Client: The target is large ribosomal subunit protein bL20 from Methylacidiphilum infernorum: MARATNAPQSRKRRKRLLRDARGFRGRRSKLFRYAKDALYKARYWSYRDRKNRKREFRALWIQRINAACRKRGMTYSRFMEALRKAGIGVNRKMLAELAVRSQEDFDQIFKLAKEGNLAS

The starting minibinder is: QNISDMDPNDPEYIESRRESKAIVAAAGIDPDSPNGQLYQRLLRAVRYFVRHGDFEATMRELDRIEELAREYGNFQAVALIIPIRYLARKMQ

Computed backbone of the complex, before any changes:
Amino acid sequence: MARATNAPQSRKRRKRLLRDARGFRGRRSKLFRYAKDALYKARYWSYRDRKNRKREFRALWIQRINAACRKRGMTYSRFMEALRKAGIGVNRKMLAELAVRSQEDFDQIFKLAKEGNLAS
Amino acid sequence: QNISDMDPNDPEYIESRRESKAIVAAAGIDPDSPNGQLYQRLLRAVRYFVRHGDFEATMRELDRIEELAREYGNFQAVALIIPIRYLARKMQ
């Protein structure tokens, strides 16, 4: 069944696997950049948004977020305002993705935006 | 293995602490404040995932960070953790 194997072979195989997995670090490195950018955005955003350059699918992102918000009793504009006031730095692309692909995660953010915006 | 169990003299851990402190300070957050330390811990957890790909250890650390964020009443941090978990899940 299970075989007590030579430890030197196990270390050699592990080293090779780690070297090969480095080729995928590029994708995971995007996660770190995402977390850093989101932290900066949550702390401060100038109202002067120099990115008037619209991406091809920005309108689609907004449409998807708005639909998810309206299902939950809020307009897109009020939701985005709630996020800004709460200091939540999740961008529109990610909100749209969650609205479509992980409604449970979207619900968590939606709830936080509402609770963080109570006149409380 | 928990991320918090790293040897404090490990060069990887030392560099990760320097990196997270610098980022938090650059964001205008006092790195010595409870929330500053919370965000540093979050960044180190993500860096650990990037380096090691250890999904389970990373999720355990994110769970602890979320628990602490909720204790502090820091819903911004709780909200930030949500997409980070989602993305990590997709990248494992």

Where do they meet?

Consultant: Every structure and effect on binding here comes from computational prediction, not laboratory measurement. Binder helices 1 and 2 lie against target R28, L31, F32, L39 and Y40. Binder helix 4 covers target Y34, I88, V90, M94 and L112, a largely hydrophobic surface edged by acidic E97 and D105. Each mutant is compared with the reference, the best design so far, and all changes are in the binder.

Client: Do Q76F, I84F and L87V together weaken or strengthen binding?

Consultant: They probably weaken predicted binding and are dropped. In helix 4, Q76 hydrogen-bonds to the backbone of target A86, while I84 and L87 rest on target L31 and Y34. The mutant cannot be placed reliably, so contacts cannot single out a cause.

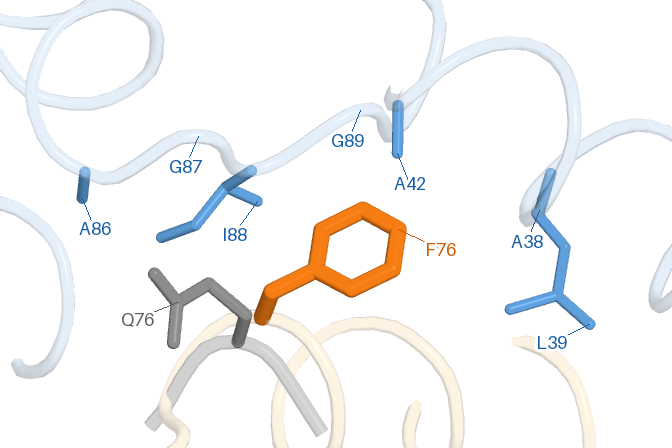
Q76F near target A86, G87 and I88, with the old side chain gray, the new one orange and target residues blue. Each close-up shows one of several predicted models, with close polar atoms joined by dashes; the description keeps to bonds found in a majority of the models.

Client: Do V24K and F49Q make a better or worse binder?

Consultant: Neither; it is predicted to stay comparable, so the reference stands. Position 24 in helix 1 loses a marginal touch on target L39, and position 49 in helix 2 lets go of target R28 and L31. The binder shifts, and its D10 pairs with target R27, perhaps compensating.

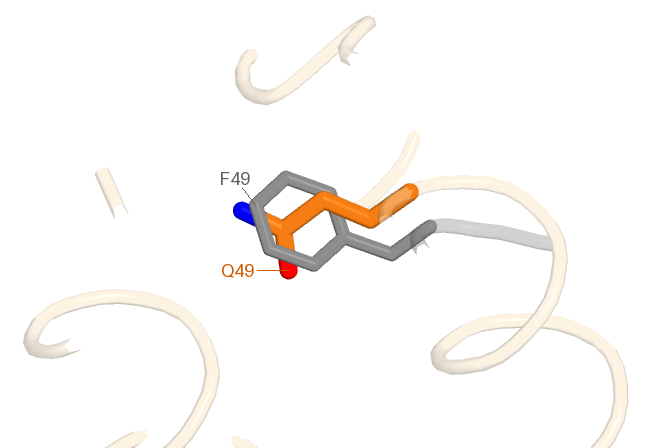
F49Q, with the old binder laid onto the new pose.

Client: Is F75Y with P83V affinity-enhancing, affinity-reducing or neutral?

Consultant: Affinity-enhancing, as modelled, and it becomes the reference. In helix 4, F75 only grazes target L112, whereas Y75 lies against target I88, L112, E115 and G116. V83 keeps proline's contacts with target Y34, V90 and M94, but has a backbone NH that may steady the helix. This mutant cannot separate the two effects.

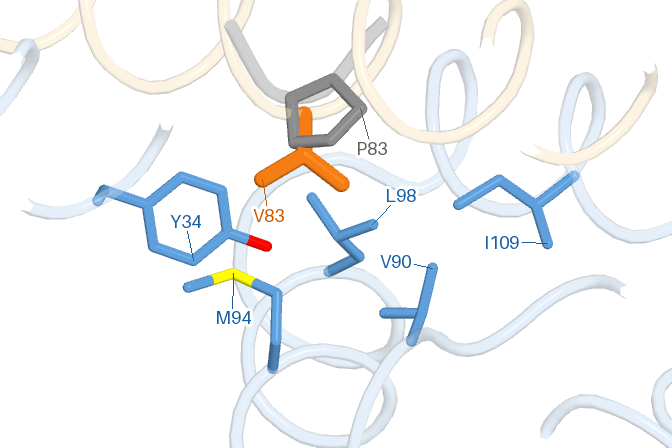
P83V beside target Y34, V90 and M94.

Client: Would you expect A26Q, H52D and I82R to loosen the hold?

Consultant: Yes, the predicted hold loosens, and none is kept. Q26 in helix 1 gains a hydrogen bond to target Y40, and D52 in helix 2 a salt bridge to target R16. R82 in helix 4 pairs with target D105 but loses isoleucine's contact with target I109. The new polar links may not repay the lost hydrophobic packing.

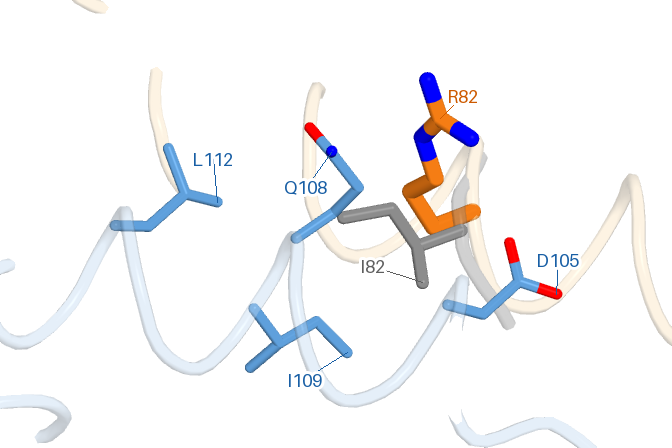
I82R beside target D105, Q108 and I109.

Client: How does F49Y fare against the reference?

Consultant: About equally in the prediction, so F49 stays. Both rings lie on target R28 and L31, and the backbone hydrogen bond to R28 persists. The hydroxyl seems to add little.

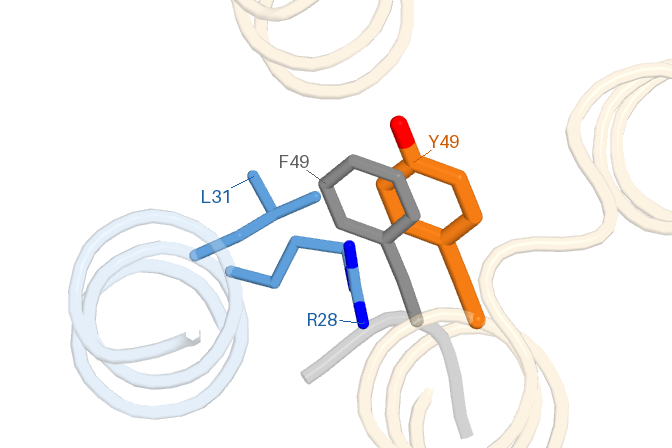
F49Y beside target R28 and L31.

Client: Would K90N hurt the binder's grip?

Consultant: No, it slightly improves the computed grip and is carried forward. K90 in helix 4 forms a salt bridge with target E97, while N90 merely brushes target R101. Losing that bridge does not explain the gain.

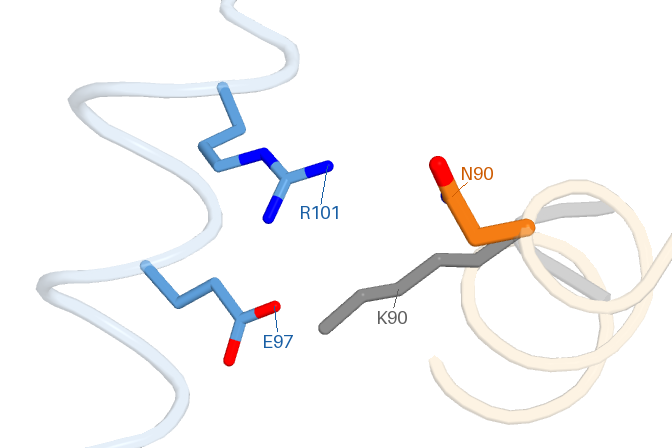
K90N near target E97 and R101.

Client: Does A27L weaken or strengthen binding?

Consultant: Neither; predicted binding is steady, and A27 remains. This helix 1 alanine already touches target L39 and Y40. Leucine also reaches target R43, but packing on target A35 and M94 is lost elsewhere, possibly cancelling the benefit.

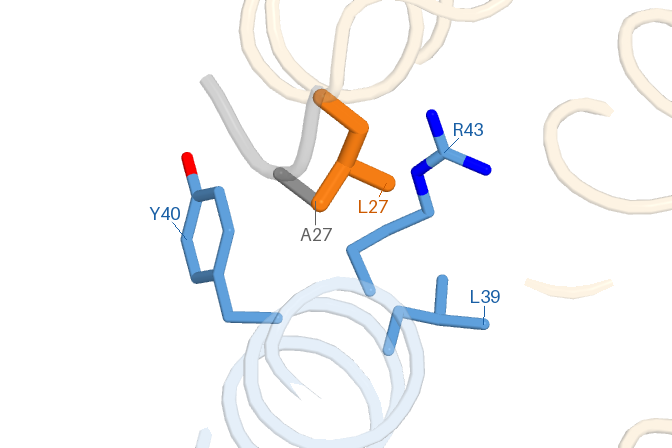
A27L beside target L39, Y40 and R43.

Client: Does R51Y make this a better or worse binder?

Consultant: Neither; it is modelled as comparable and is not adopted. R51 in helix 2 has no lasting partner, while tyrosine lies against target K15 and R19. Such flexible side chains outside the main site may offer a ring little.

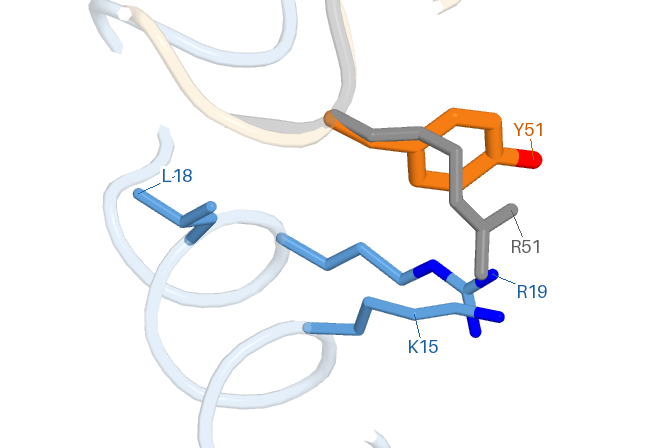
R51Y near target K15 and R19, with the old binder laid onto the new pose.

Client: How would you classify Q76S for affinity?

Consultant: Neutral, by prediction, so Q76 stays. Glutamine here hydrogen-bonds to the backbone of target G89, and the shorter serine to that of G87. One bond to this target loop apparently substitutes for another.

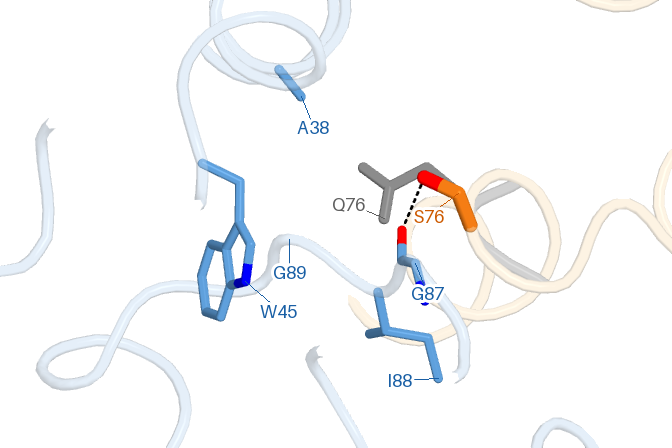
Q76S beside target G87, I88 and G89.

Client: Would you expect L87Y to loosen the hold?

Consultant: No, the expected hold is about unchanged, and L87 remains. Both side chains contact target L31, Y34 and M94, suggesting room for a ring but no need for one.

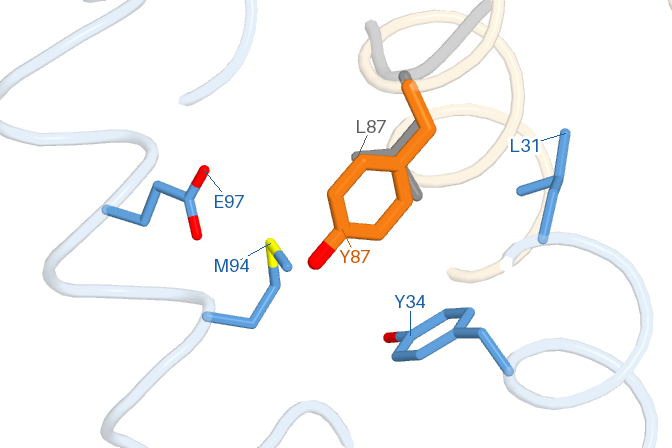
L87Y among target L31, Y34 and M94.

Client: How does the mutant with A27S, F49Y and V83K fare?

Consultant: It is predicted to fare worse and is set aside. S27 and Y49 keep their predecessors' contacts, but K83 retains only target Y34, losing V90 and M94. The binder shifts, and its Y75 leaves target I88 and L112. A charge in this hydrophobic patch is a plausible cause, though V83K is not tested alone.

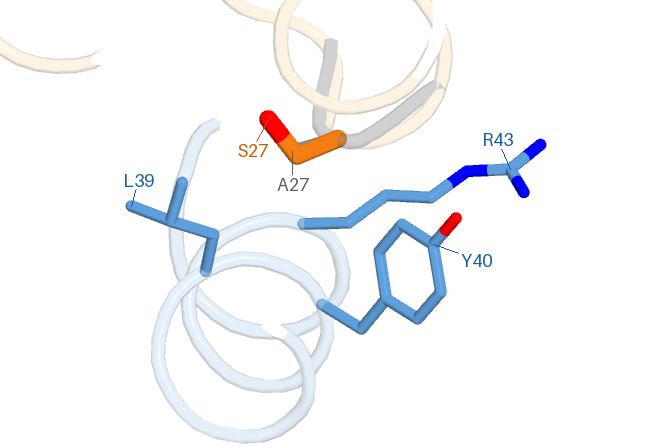
A27S near target L39 and Y40, with the old binder laid onto the new pose.

Client: Would R47Q, Q76N and N90K hurt the grip?

Consultant: No, they improve the predicted grip, and all three enter the reference. Q47 in helix 2 rests on target F32 as arginine does. N76 keeps the bond to the backbone of target G89 and adds packing on I88. K90 restores the salt bridge to target E97, close to the like charge of R101. Less positive charge at 47 may suit this basic target, and asparagine may fit the loop more closely, but no single change can take the credit.

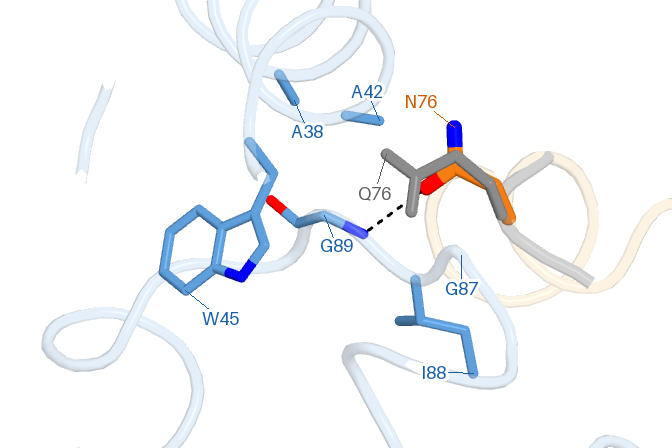
Q76N beside target I88 and G89.

Client: Does R51V weaken or strengthen binding?

Consultant: Neither; computed binding holds level, so R51 stays. Where arginine has no stable contact, V51 makes a backbone hydrogen bond to target R25. As with tyrosine, the side chain seems to matter little.

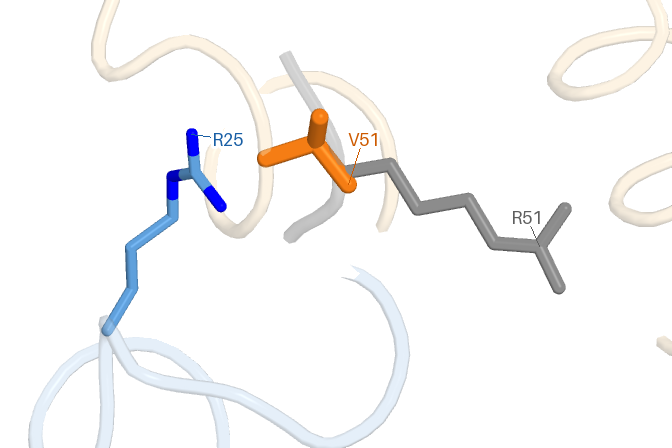
R51V near target R25.

Client: Is the binder better or worse with R89H?

Consultant: Neither; the prediction is comparable, and R89 is retained. Histidine gives up this helix 4 position's salt bridge with target D105 and finds no replacement, suggesting the bridge is dispensable. Exposed charge pairs often gain little over contact with water.

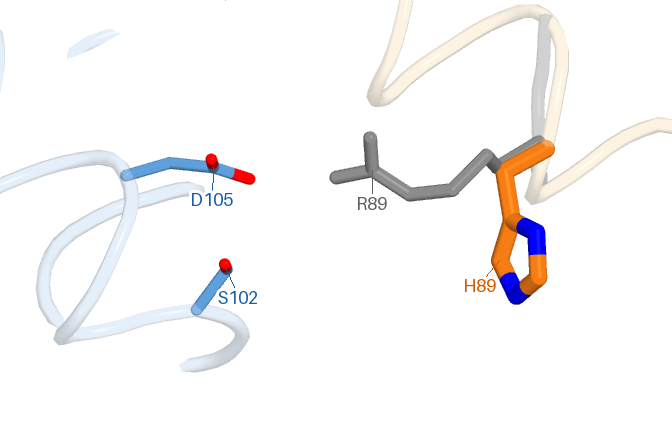
R89H near target S102 and D105.

Client: How would you classify E19F, I82N and Y86H together?

Consultant: Strongly affinity-reducing in the prediction, so they are discarded. In the reference, E19 in helix 1 touches target F32, and I82 meets target D105, Q108 and I109. Y86 in helix 4 spans target M94, L98 and their neighbours and hydrogen-bonds to E97. The mutant has no dependable placement. Smaller polar residues at 82 and 86 may strip away important packing, but E19F could contribute too.

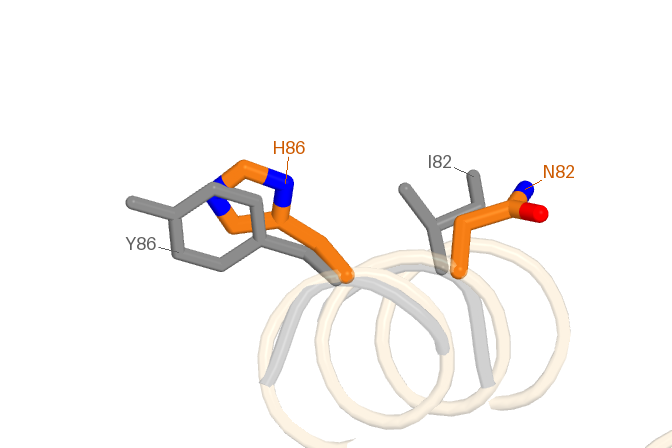
Y86H and I82N, with the old binder laid onto the new pose.

Client: Would you expect Y39I and N76Y to loosen the hold?

Consultant: Yes, the modelled hold loosens greatly, and neither is kept. I39 in helix 2 still touches target L39. Y76 abandons target I88 and G89 for A38, L39 and A42, while binder A27 and I29 lose target L39. The ring may be too bulky for the loop, although its effect is not separated from that of Y39I.

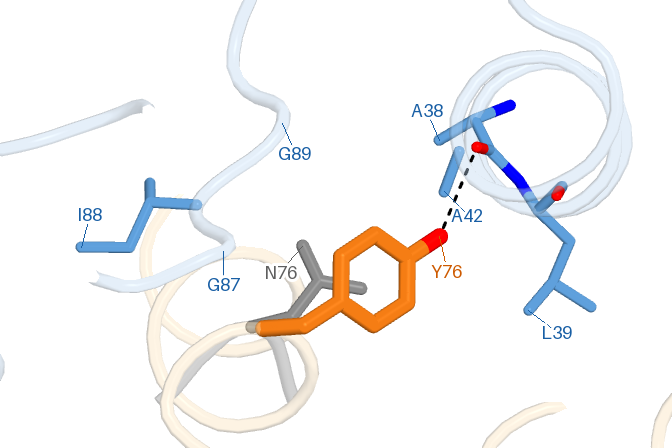
N76Y among target A38, L39, A42, I88 and G89.

Client: How does V83P fare against the reference?

Consultant: Far worse, by prediction, so V83 stays. Proline touches the same target Y34, V90 and M94, so those contacts do not explain it. It may distort helix 4, which would fit binder Y75 losing target I88. This lone reversal shows that valine matters in this design, and suggests it contributes to the earlier gain with F75Y.

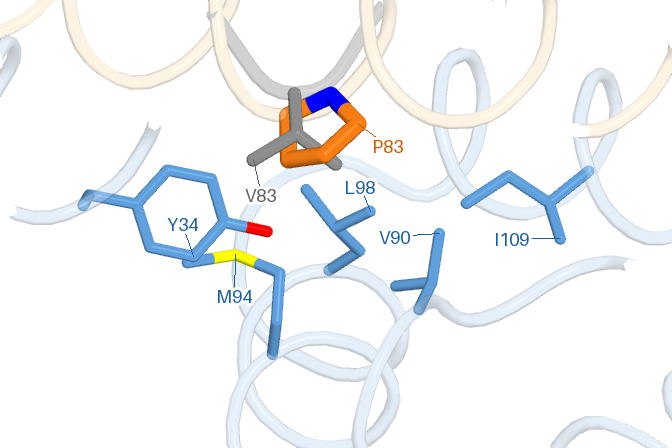
V83P beside target Y34, V90 and M94.

Client: Would V78I hurt the grip?

Consultant: No, it is expected to improve it slightly, and it joins the reference. Both residues sit in helix 4 against target L112. With no new partner, isoleucine's extra carbon may simply fill the space better.

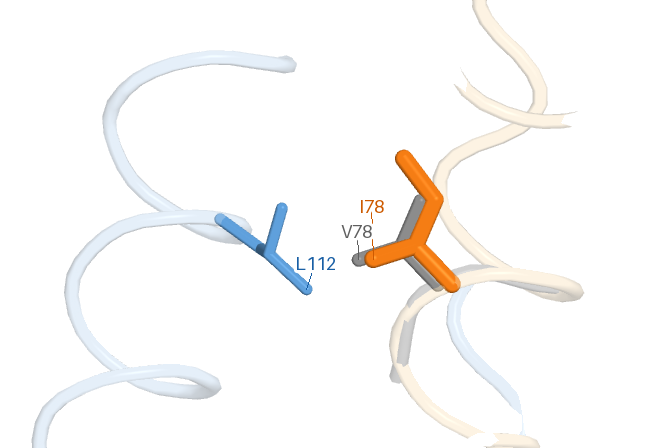
V78I beside target L112.

Client: Does M91L weaken or strengthen binding?

Consultant: Neither; predicted binding is steady, and M91 stays. At the end of helix 4, both residues lean on target R27 and R28, so either nonpolar side chain seems adequate.

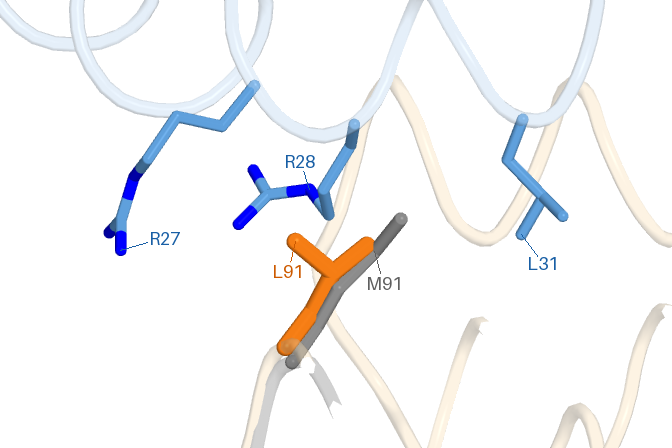
M91L near target R27, R28 and L31.

Client: Which design is best overall?

Consultant: The one carrying R47Q, F75Y, Q76N, V78I and P83V, with position 90 back to lysine. It is predicted to bind far better than the start, with moderate confidence in its interface: QNISDMDPNDPEYIESRRESKAIVAAAGIDPDSPNGQLYQRLLRAVQYFVRHGDFEATMRELDRIEELAREYGNYNAIALIIVIRYLARKMQ

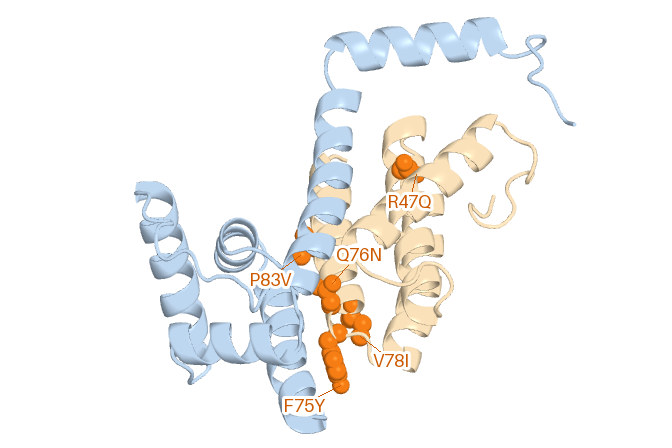
The final complex, with the target pale blue, the binder pale orange and side chains that differ from the start as orange spheres.

Client: What does this target want from a binder?

Consultant: The predictions favor a regular helix 4 with a hydrophobic face: V83 on target Y34, V90 and M94, I82 on target I109, and I78 on target L112. The favored design flanks these with tyrosines, Y75 on target I88 and E115 and Y86 on target M94 and E97. A modest polar side chain at binder 76 bonds to the target's G87 to G89 loop, while helices 1 and 2 cover target R28, L31, F32 and L39.

Binder positions 27, 49, 51, 87 and 91 tolerate the single changes tried, and the salt bridges from 89 and 90 appear optional. The predictions argue most clearly against proline at binder 83. Less certainly, because they come in combinations, they also disfavor lysine there, aromatic rings at 76, polar or charged residues at 82 and histidine at 86.